# Editing a nanobody against bacterial phosphoglycolate phosphatase

Target, bacterial phosphoglycolate phosphatase: MARPRRPRGLVRSSEKLIGIWRQPRGAGLACKSKLGISPHCLLIKRCMARPVPETVLFDLDGTLVDNFEAIHRCYDDVMSMMGLPGVTLEQIRRAVGGSVNVTVVKLAGEANAPTATRLFREHFPAVMYHGLRAYPGCREILVGLRAKGVRVAVYTNKDDANSKKIMKHLGLDDAVDAVFGTNVHPWRKPQPEFTHFVLSTLKADPARTVMVGDSPFDIATARNGKLAAIHCVTTGSHTAEELAPYAPDTVHAGLPELGRELFGLG

Starting binder, a 118-residue nanobody (VHH): QVQLVESGGGLVQPGGSLRLSCAASGFIDIDYPDTWVRQAPGKGPEWIAVIFYAGATRRTDSTKGRFTISRDNAKNTLYLQMTSLKPEDTALYYCAKLSIETPKYEYRGPGTQVTVSS

This is the structural model for those sequences.
């Protein structure tokens, strides 16, 4: 069965806001896919062996695991150490997306950013398991895909060692074929070099590889790496409306819905 | 400093074609996919198409393949090729840079008017 695709969105306007403009609510998020069915032309039949991808790359935070309580605790502790106002979990969910440095500037100001970044990195290992949990359906989608012969890997901007420890702590390390984090090479998402490294290591064809994530970083990563598709969940840092202008292939409420709708699981 | 200026709009008959241009006084940036957005009178903005740093493109289903985004990196110019224009395509069209770090249209131009009328 062919993979369907249909996005749609709406945007709010402001001509006076150079550099800032918010997408309005939008989208009738009817994940839209165009369905071509079934048997294909003579030329295509040599290429159409399976309806599911050969490889799926999963983001970690906001997609497979909920680590926001630990991240929040760490920032709140750092703010306290520096004598700065505390932060809420909601502020953290909206601020986390790309890098510690960007988040630190938002929370502590540019002048405090070097100190806050250092303190965060030093402190995070002490709290990184606080409130940590897998999102509903996490193990099921990983195991279910592998049972269908699909290769699955974690692909994250989170520190490589911390990512592997988190997967082991949750008993998920045996459910994936690999974990790719940062700080062990010069690249990070959305750089296509990181995707090339991941694909080369897995011996995976980008045309038969899809990504599952929760943020604009994941969408840009999939597009910069020329992956076959990018599918998003709204369990992380962004709403469907916020994701719409980046044109993900589909958006789902969570992993159980995504697994059922895209991969025939559960 | 990033500045974006659109051109190529105007009055066109139904079924006609236009090519919109967006001159950028910046550079191609991995953190800012380039987009076209339109806004019809009395309606909210509608994203039309996006092109990513490495050249991959996507477009809204609502235009049913009639509009194609492209970019000339050497000229720092973004394009929207519009074909088979319909009266409902009448709107202000503008280009914007869409931040992946803070999911907002961080920079946008003043827009160019497209009017489809017989």
């Amino acid at each position: 069965m062919a993979r369907p695709r249909r996005p749609r969105g709406l945007v709010r306007s402001s001509e006076k806001l150079i550099g800032i403009w918010r997408q309005p609510r939008g989208a009738g998020l009817a994940c839209k896919s165009k369905l071509g069915i079934s048997p294909h032309c003579l030329l295509i039949k040599r290429c159409m062996a399976r309806p599911v991808p050969e490889t799926v790359l999963f983001d970690l935070d906001g997609t497979l695991v909920d680590n926001f309580e630990a991240i929040h605790r760490c920032y709140d502790d750092v703010m306290s150490m520096m004598g700065l106002p505390g932060v809420t979990l909601e502020q953290i969910r909206r601020a986390v997306g790309g890098s510690v440095n960007v988040t630190v500037v938002k929370l502590a100001g540019e002048a405090n950013a070097p100190t806050a970044t250092r303190l965060f990195r030093e402190h995070f290992p002490a709290v990184m398991y606080h409130g940590l949990r897998a999102y509903p359906g996490c193990r099921e989608i990983l195991v279910g895909l592998r049972a269908k012969g699909v290769r699955v890997a974690v692909y994250t901007n989170k520190d490589d060692a911390n990512s592997k420890k988190i997967m082991k702590h949750l008993g998920l390390d045996d459910a994936v074929d690999a974990v790719f984090g940062t700080n062990v090479h010069p690249w990070r998402k959305p750089q296509p070099e990181f995707t090339h490294f991941v694909l080369s290591t897995l011996k995976a064809d980008p045309a038969r590889t899809v990504m599952v994530g929760d943020s604009p970083f994941d969408i840009a990563t999939a597009r910069n790496g020329k992956l076959a598709a990018i599918h998003c969940v709204t369990t992380g840092s962004h709403t469907a409306e916020e994701l719409a202008p980046y044109a993900p292939d589909t958006v789902h409420a969570g992993l159980p819905e995504l697994g059922r709708e895209l991969f025939g699981l559960g | 400093q990033v500045q974006l200026v659109e051109s190529g709009g105007g009055l066109v008959q139904p079924g006609g074609s236009l090519r919109l241009s967006c001159a950028a006084s910046g550079f191609i940036d991995i953190d800012y996919p380039d987009t076209w957005v339109r806004q019809a009178p009395g309606k909210g903005p509608e994203w039309i198409a996006v092109i990513f740093y490495a050249g991959a493109t996507r477009r809204t289903d609502s235009t049913k393949g009639r509009f194609t985004i492209s970019r000339d990196n050497a000229k720092n110019t973004l394009y929207l090729q519009m074909t088979s224009l319909k009266p409902e395509d009448t709107a202000l069209y503008y280009c914007a840079k869409l931040s992946i770090e803070t999911p907002k249209y961080e920079y946008r131009g003043p827009g160019t008017q497209v009017t489809v009328s017989s």

The site is mostly helical. Target Pro216, Phe217, Ile219, Ala220, Pro245 and Tyr246, with Pro190 from a loop, offer a largely nonpolar surface, accompanied by polar residues such as Lys106, Arg223, Asn224 and Asp249. Numbering is sequential along each chain and follows no antibody scheme.

Nothing here is measured: all structures and binding effects are computational predictions. Each mutant is built on and compared with the reference, the best design so far, which is initially the starting binder.

## 1. L98M

Binder Leu98, in CDR3, rests against target Pro245 and Tyr246. Mutant L98M is predicted to be roughly affinity-preserving, and the reference stays. Methionine keeps both contacts in a shifted pose, which suggests that a flexible nonpolar side chain of similar size can stand in for leucine.

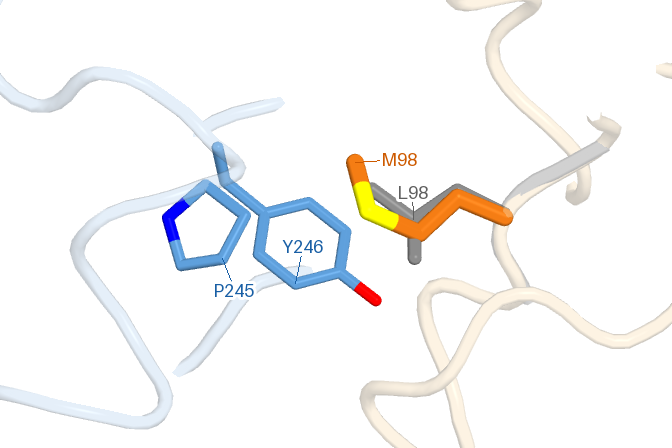
L98M, with the old binder laid onto the new pose, shows the old side chain in gray, the new one in orange and target Pro245 and Tyr246 in blue. Throughout, dashed lines are the polar contacts of just the one model drawn; the text goes by what most predictions agree on, which may be fewer bonds.

## 2. L98D

The same leucine, beside target Pro245 and Tyr246, becomes aspartate. The edit is expected to lower affinity sharply and is dropped. No reliable bound pose emerges, so the new contacts are unknown. A likely cost is burying a charge where leucine covers two rings.

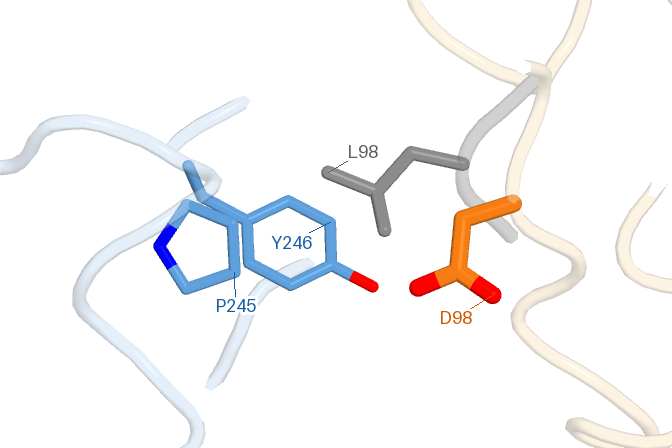
L98D is laid onto the earlier design's pose, beside target Pro245 and Tyr246.

## 3. I100T, T102Q and P103T

In CDR3, Ile100 contacts target Pro190, Pro216, Phe217, Ala220 and Tyr246. Binder Thr102 grazes target Lys106 and Tyr246, while binder Pro103 meets target His238 and Tyr246. In predicted binding, the reference has a large advantage over this mutant and stays.

The mutant cannot be placed with confidence. A small polar threonine plausibly fills the nonpolar pocket around position 100 poorly, but the three effects are not separated.

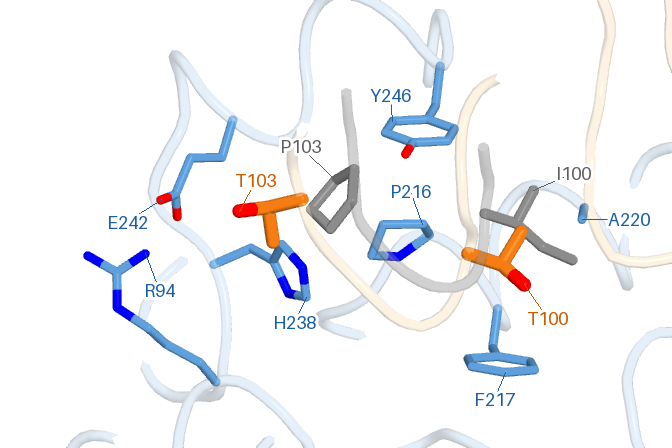
I100T and P103T are shown with target residues including Pro216, Phe217, His238 and Tyr246.

## 4. R59L

Binder Arg59, in CDR2, has no consistent contact with the target. R59L is computed to preserve affinity, more or less, and is not carried forward. Leucine finds no lasting partner either. The pose moves, binder Glu101 reaches target Lys106, and binder Arg58 loses its salt bridge to target Asp249, which hints that the bridge is dispensable.

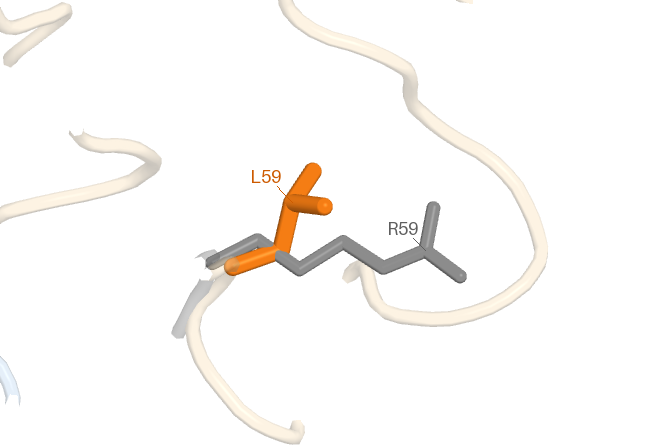
R59L is shown with no target residue near enough to draw.

## 5. E101V

Binder Glu101, in CDR3, lies against target Phe217. E101V is expected to raise affinity for the target, and this mutant becomes the reference.

Valine keeps Phe217, adds contacts with target Val102 and Lys106, and forms a backbone hydrogen bond to that lysine. As the pose adjusts, binder Ala54 gains a backbone hydrogen bond to target Asn224. A branched hydrocarbon probably suits these nonpolar neighbors, including the lysine's carbon chain, better than a carboxylate does.

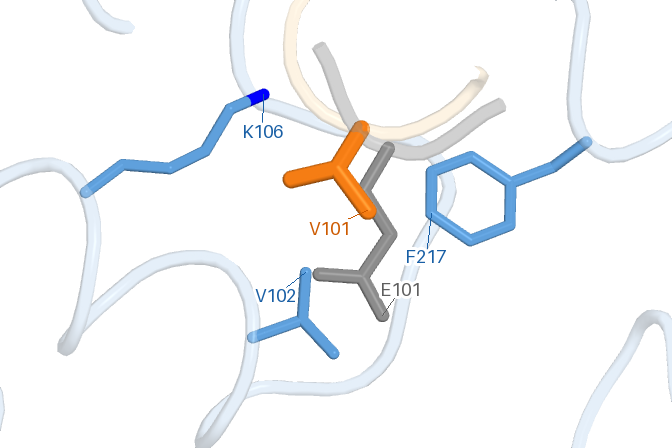
E101V is shown with target Val102, Lys106 and Phe217.

## 6. L98F

Binder Leu98, still against target Pro245 and Tyr246, becomes phenylalanine. Modelled binding strongly favors the reference, so leucine stays. The ring touches the same two residues, and the contacts alone do not explain the loss. With methionine tolerated, the trouble may be the ring's bulk and rigidity.

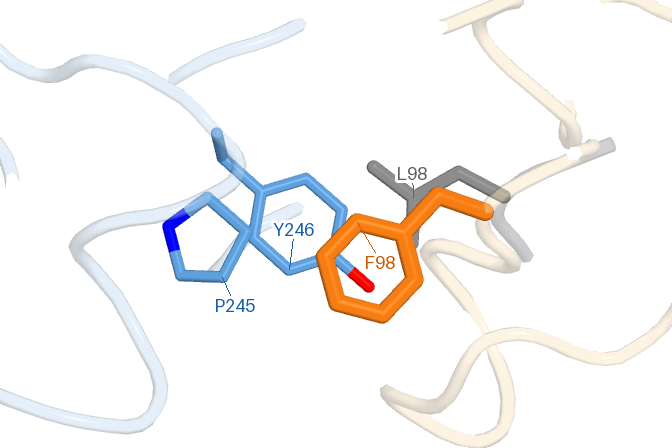
L98F is shown beside target Pro245 and Tyr246.

## 7. A56Q, I100F and Y105I

Ala56 in CDR2 touches target Arg223. In CDR3, Ile100 occupies the pocket around target Phe217 and Tyr246, and Tyr105 only brushes target Pro245. The mutant is predicted to be strongly affinity-lowering and is set aside. It yields no trustworthy pose. Phenylalanine may overfill the pocket, though either other edit could be responsible.

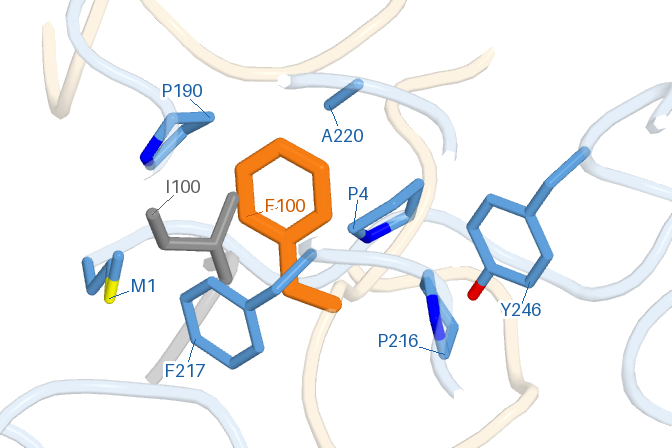
I100F is shown with target residues including Pro190, Pro216, Phe217, Ala220 and Tyr246.

## 8. V101A

Binder Val101 contacts target Val102, Lys106 and Phe217. Trimming it to alanine is expected to lower affinity, so valine stays. Alanine retains Phe217 and the backbone hydrogen bond to Lys106, but loses the packing against Val102 and Lys106. Glutamate also lacks that packing, which points to it as the source of valine's advantage.

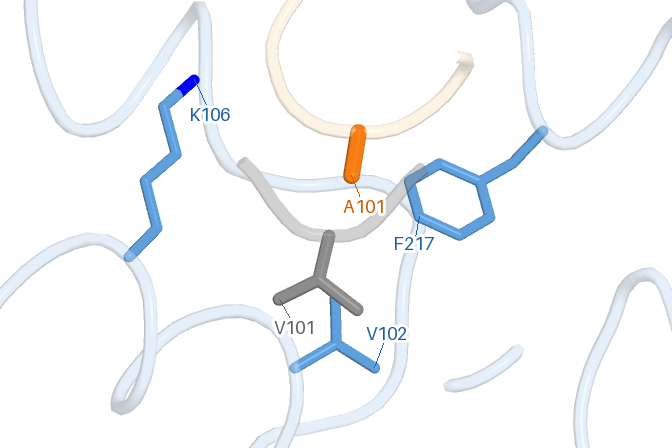
V101A is shown with target Val102, Lys106 and Phe217.

## 9. V50K

Binder Val50, in CDR2, makes only glancing contact with target Pro245 and Ala247. In computed binding, the reference wins by a wide margin and is kept. The lysine mutant has no dependable pose. A long, charged side chain may lack both room and water this close to a nonpolar surface.

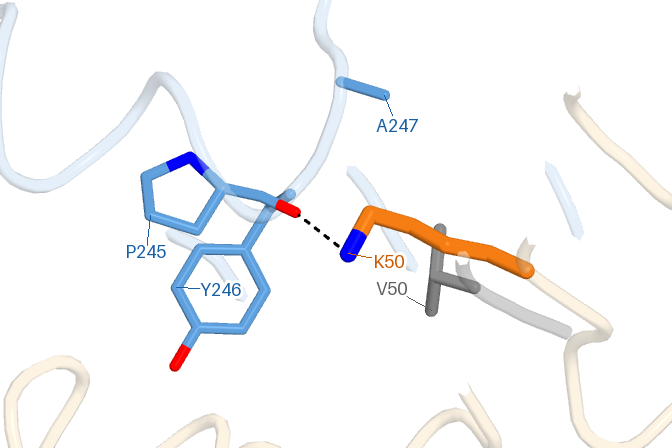
V50K is shown near target Pro245, Tyr246 and Ala247.

## 10. I30H

Binder Ile30, in CDR1, leans on the target loop at Pro190 and Gln191. I30H is predicted to weaken binding greatly and is discarded.

Histidine touches the same pair, but the pose changes. Binder Tyr53 gains a backbone hydrogen bond to target Asn224 as binder Ala54 loses its own, and binder Arg58 loses its salt bridge. The polar ring may seat poorly on the loop, although these contacts do not clearly account for so large a loss.

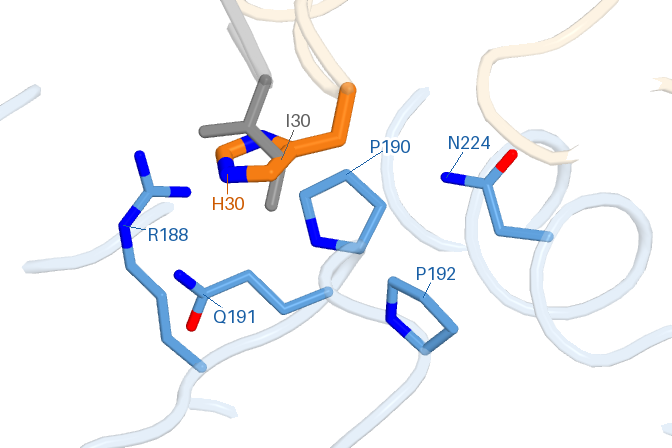
I30H is shown with target Arg188, Pro190, Gln191, Pro192 and Asn224.

## 11. F52L

Binder Phe52, in CDR2, covers Ile219, Ala220 and Arg223 on a target helix. F52L is expected to cut affinity severely, and phenylalanine stays. No convincing complex is obtained. Since leucine is also nonpolar, the position probably depends on the ring's reach and flat face.

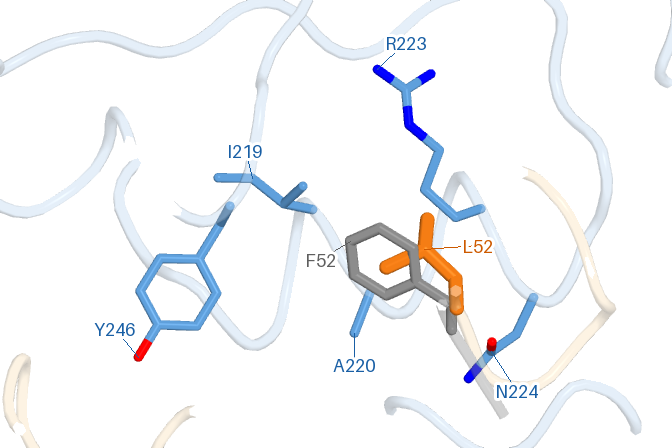
F52L is laid onto the earlier design's pose, with target Ile219, Ala220, Arg223, Asn224 and Tyr246.

## 12. T102Q

In the current reference, Thr102 of CDR3 rests on target Lys106. Predicted binding for T102Q against the reference is about a tie, so threonine stays. Glutamine only skims target Lys106 and Tyr246, and binder Arg58 loses its salt bridge. This tolerance suggests that the loss in mutant 3 comes from its other edits, though the background here differs at position 101.

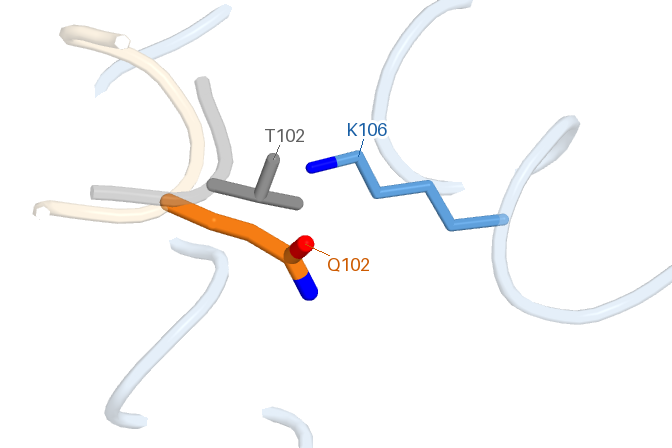
T102Q is shown beside target Lys106.

## 13. I100L

Binder Ile100 sits among target Pro190, Pro216, Phe217, Ala220 and Tyr246. I100L is predicted to be affinity-enhancing and joins E101V in the reference.

Leucine meets the same residues, but the pose shifts. Binder Thr102 gains a backbone hydrogen bond to target Tyr246, binder Pro103 trades Tyr246 for target Glu242, and binder Val101 loses its hydrogen bond to target Lys106. The two side chains are isomers, so the gain probably reflects shape, with the relocated branch letting CDR3 settle differently.

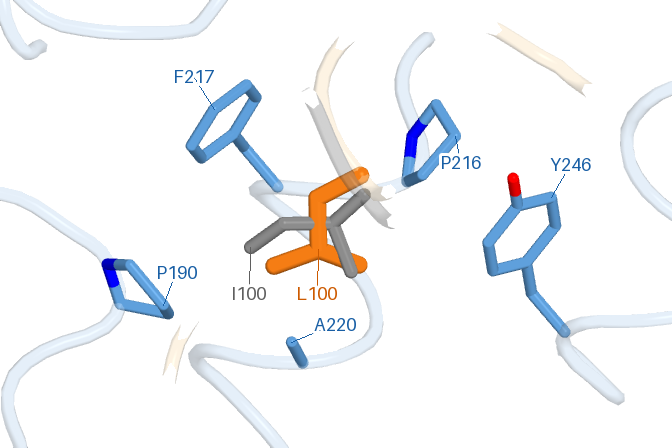
I100L is shown with target Pro190, Pro216, Phe217, Ala220 and Tyr246.

## 14. I30V, P33V and P103V

In CDR1, Ile30 touches target Pro190 and Gln191, while Pro33 has no stable target contact. Pro103 in CDR3 meets target His238 and Glu242. Together the edits are expected to raise affinity, and all three are kept.

Binder Val30 retains both loop contacts, Val33 reaches target Tyr246, and Val103 adds target Pro216 and Tyr246. In the shifted pose, binder Tyr53 meets target Pro192, and binder Val101 regains its backbone hydrogen bond while Thr102 loses its own. Broader nonpolar coverage is a plausible reason for the gain, but no single edit can be credited.

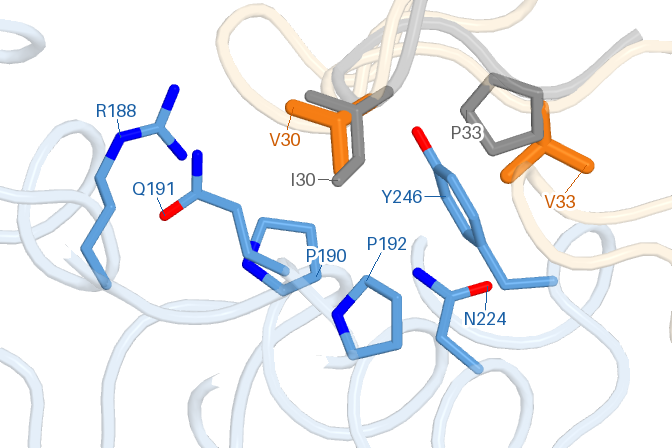
I30V and P33V are shown with target residues including Pro190, Gln191, Pro192 and Tyr246.

## The resulting design

The best design overall carries I30V, P33V, I100L, E101V and P103V. It is predicted to bind far better than the starting binder, and its interface is modelled with confidence.

Final sequence: QVQLVESGGGLVQPGGSLRLSCAASGFIDVDYVDTWVRQAPGKGPEWIAVIFYAGATRRTDSTKGRFTISRDNAKNTLYLQMTSLKPEDTALYYCAKLSLVTVKYEYRGPGTQVTVSS

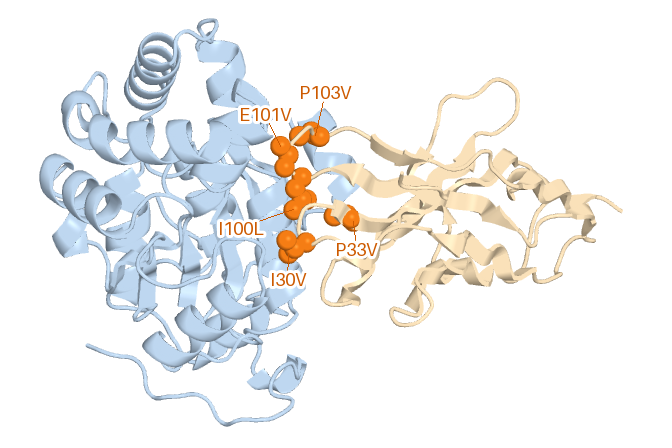
The whole final complex shows the target in pale blue, the binder in pale orange and the side chains that differ from the start as orange spheres.

## What this target wants from a binder

The predictions favor a CDR3 of medium-sized nonpolar side chains: leucine or methionine at 98 against target Pro245 and Tyr246, leucine at 100 in the pocket by Phe217, and valine at 101 reaching target Val102 and Lys106. In CDR2, they favor the aromatic Phe52 against the helix bearing target Ala220. Valines at binder positions 30, 33 and 103 are favored as a set. Backbone hydrogen bonds to target Lys106, Asn224 and Tyr246 accompany this packing, while binder positions 59 and 102 and the Arg58 salt bridge appear to matter less.

The predictions disfavor aspartate or phenylalanine at binder position 98, lysine at 50, histidine at 30, leucine at 52 and alanine at 101. Threonine and phenylalanine at 100 are suspect, though tested only alongside other edits. Nonpolar character alone seems insufficient here, and each side chain also needs the size and shape that fit its patch of the target.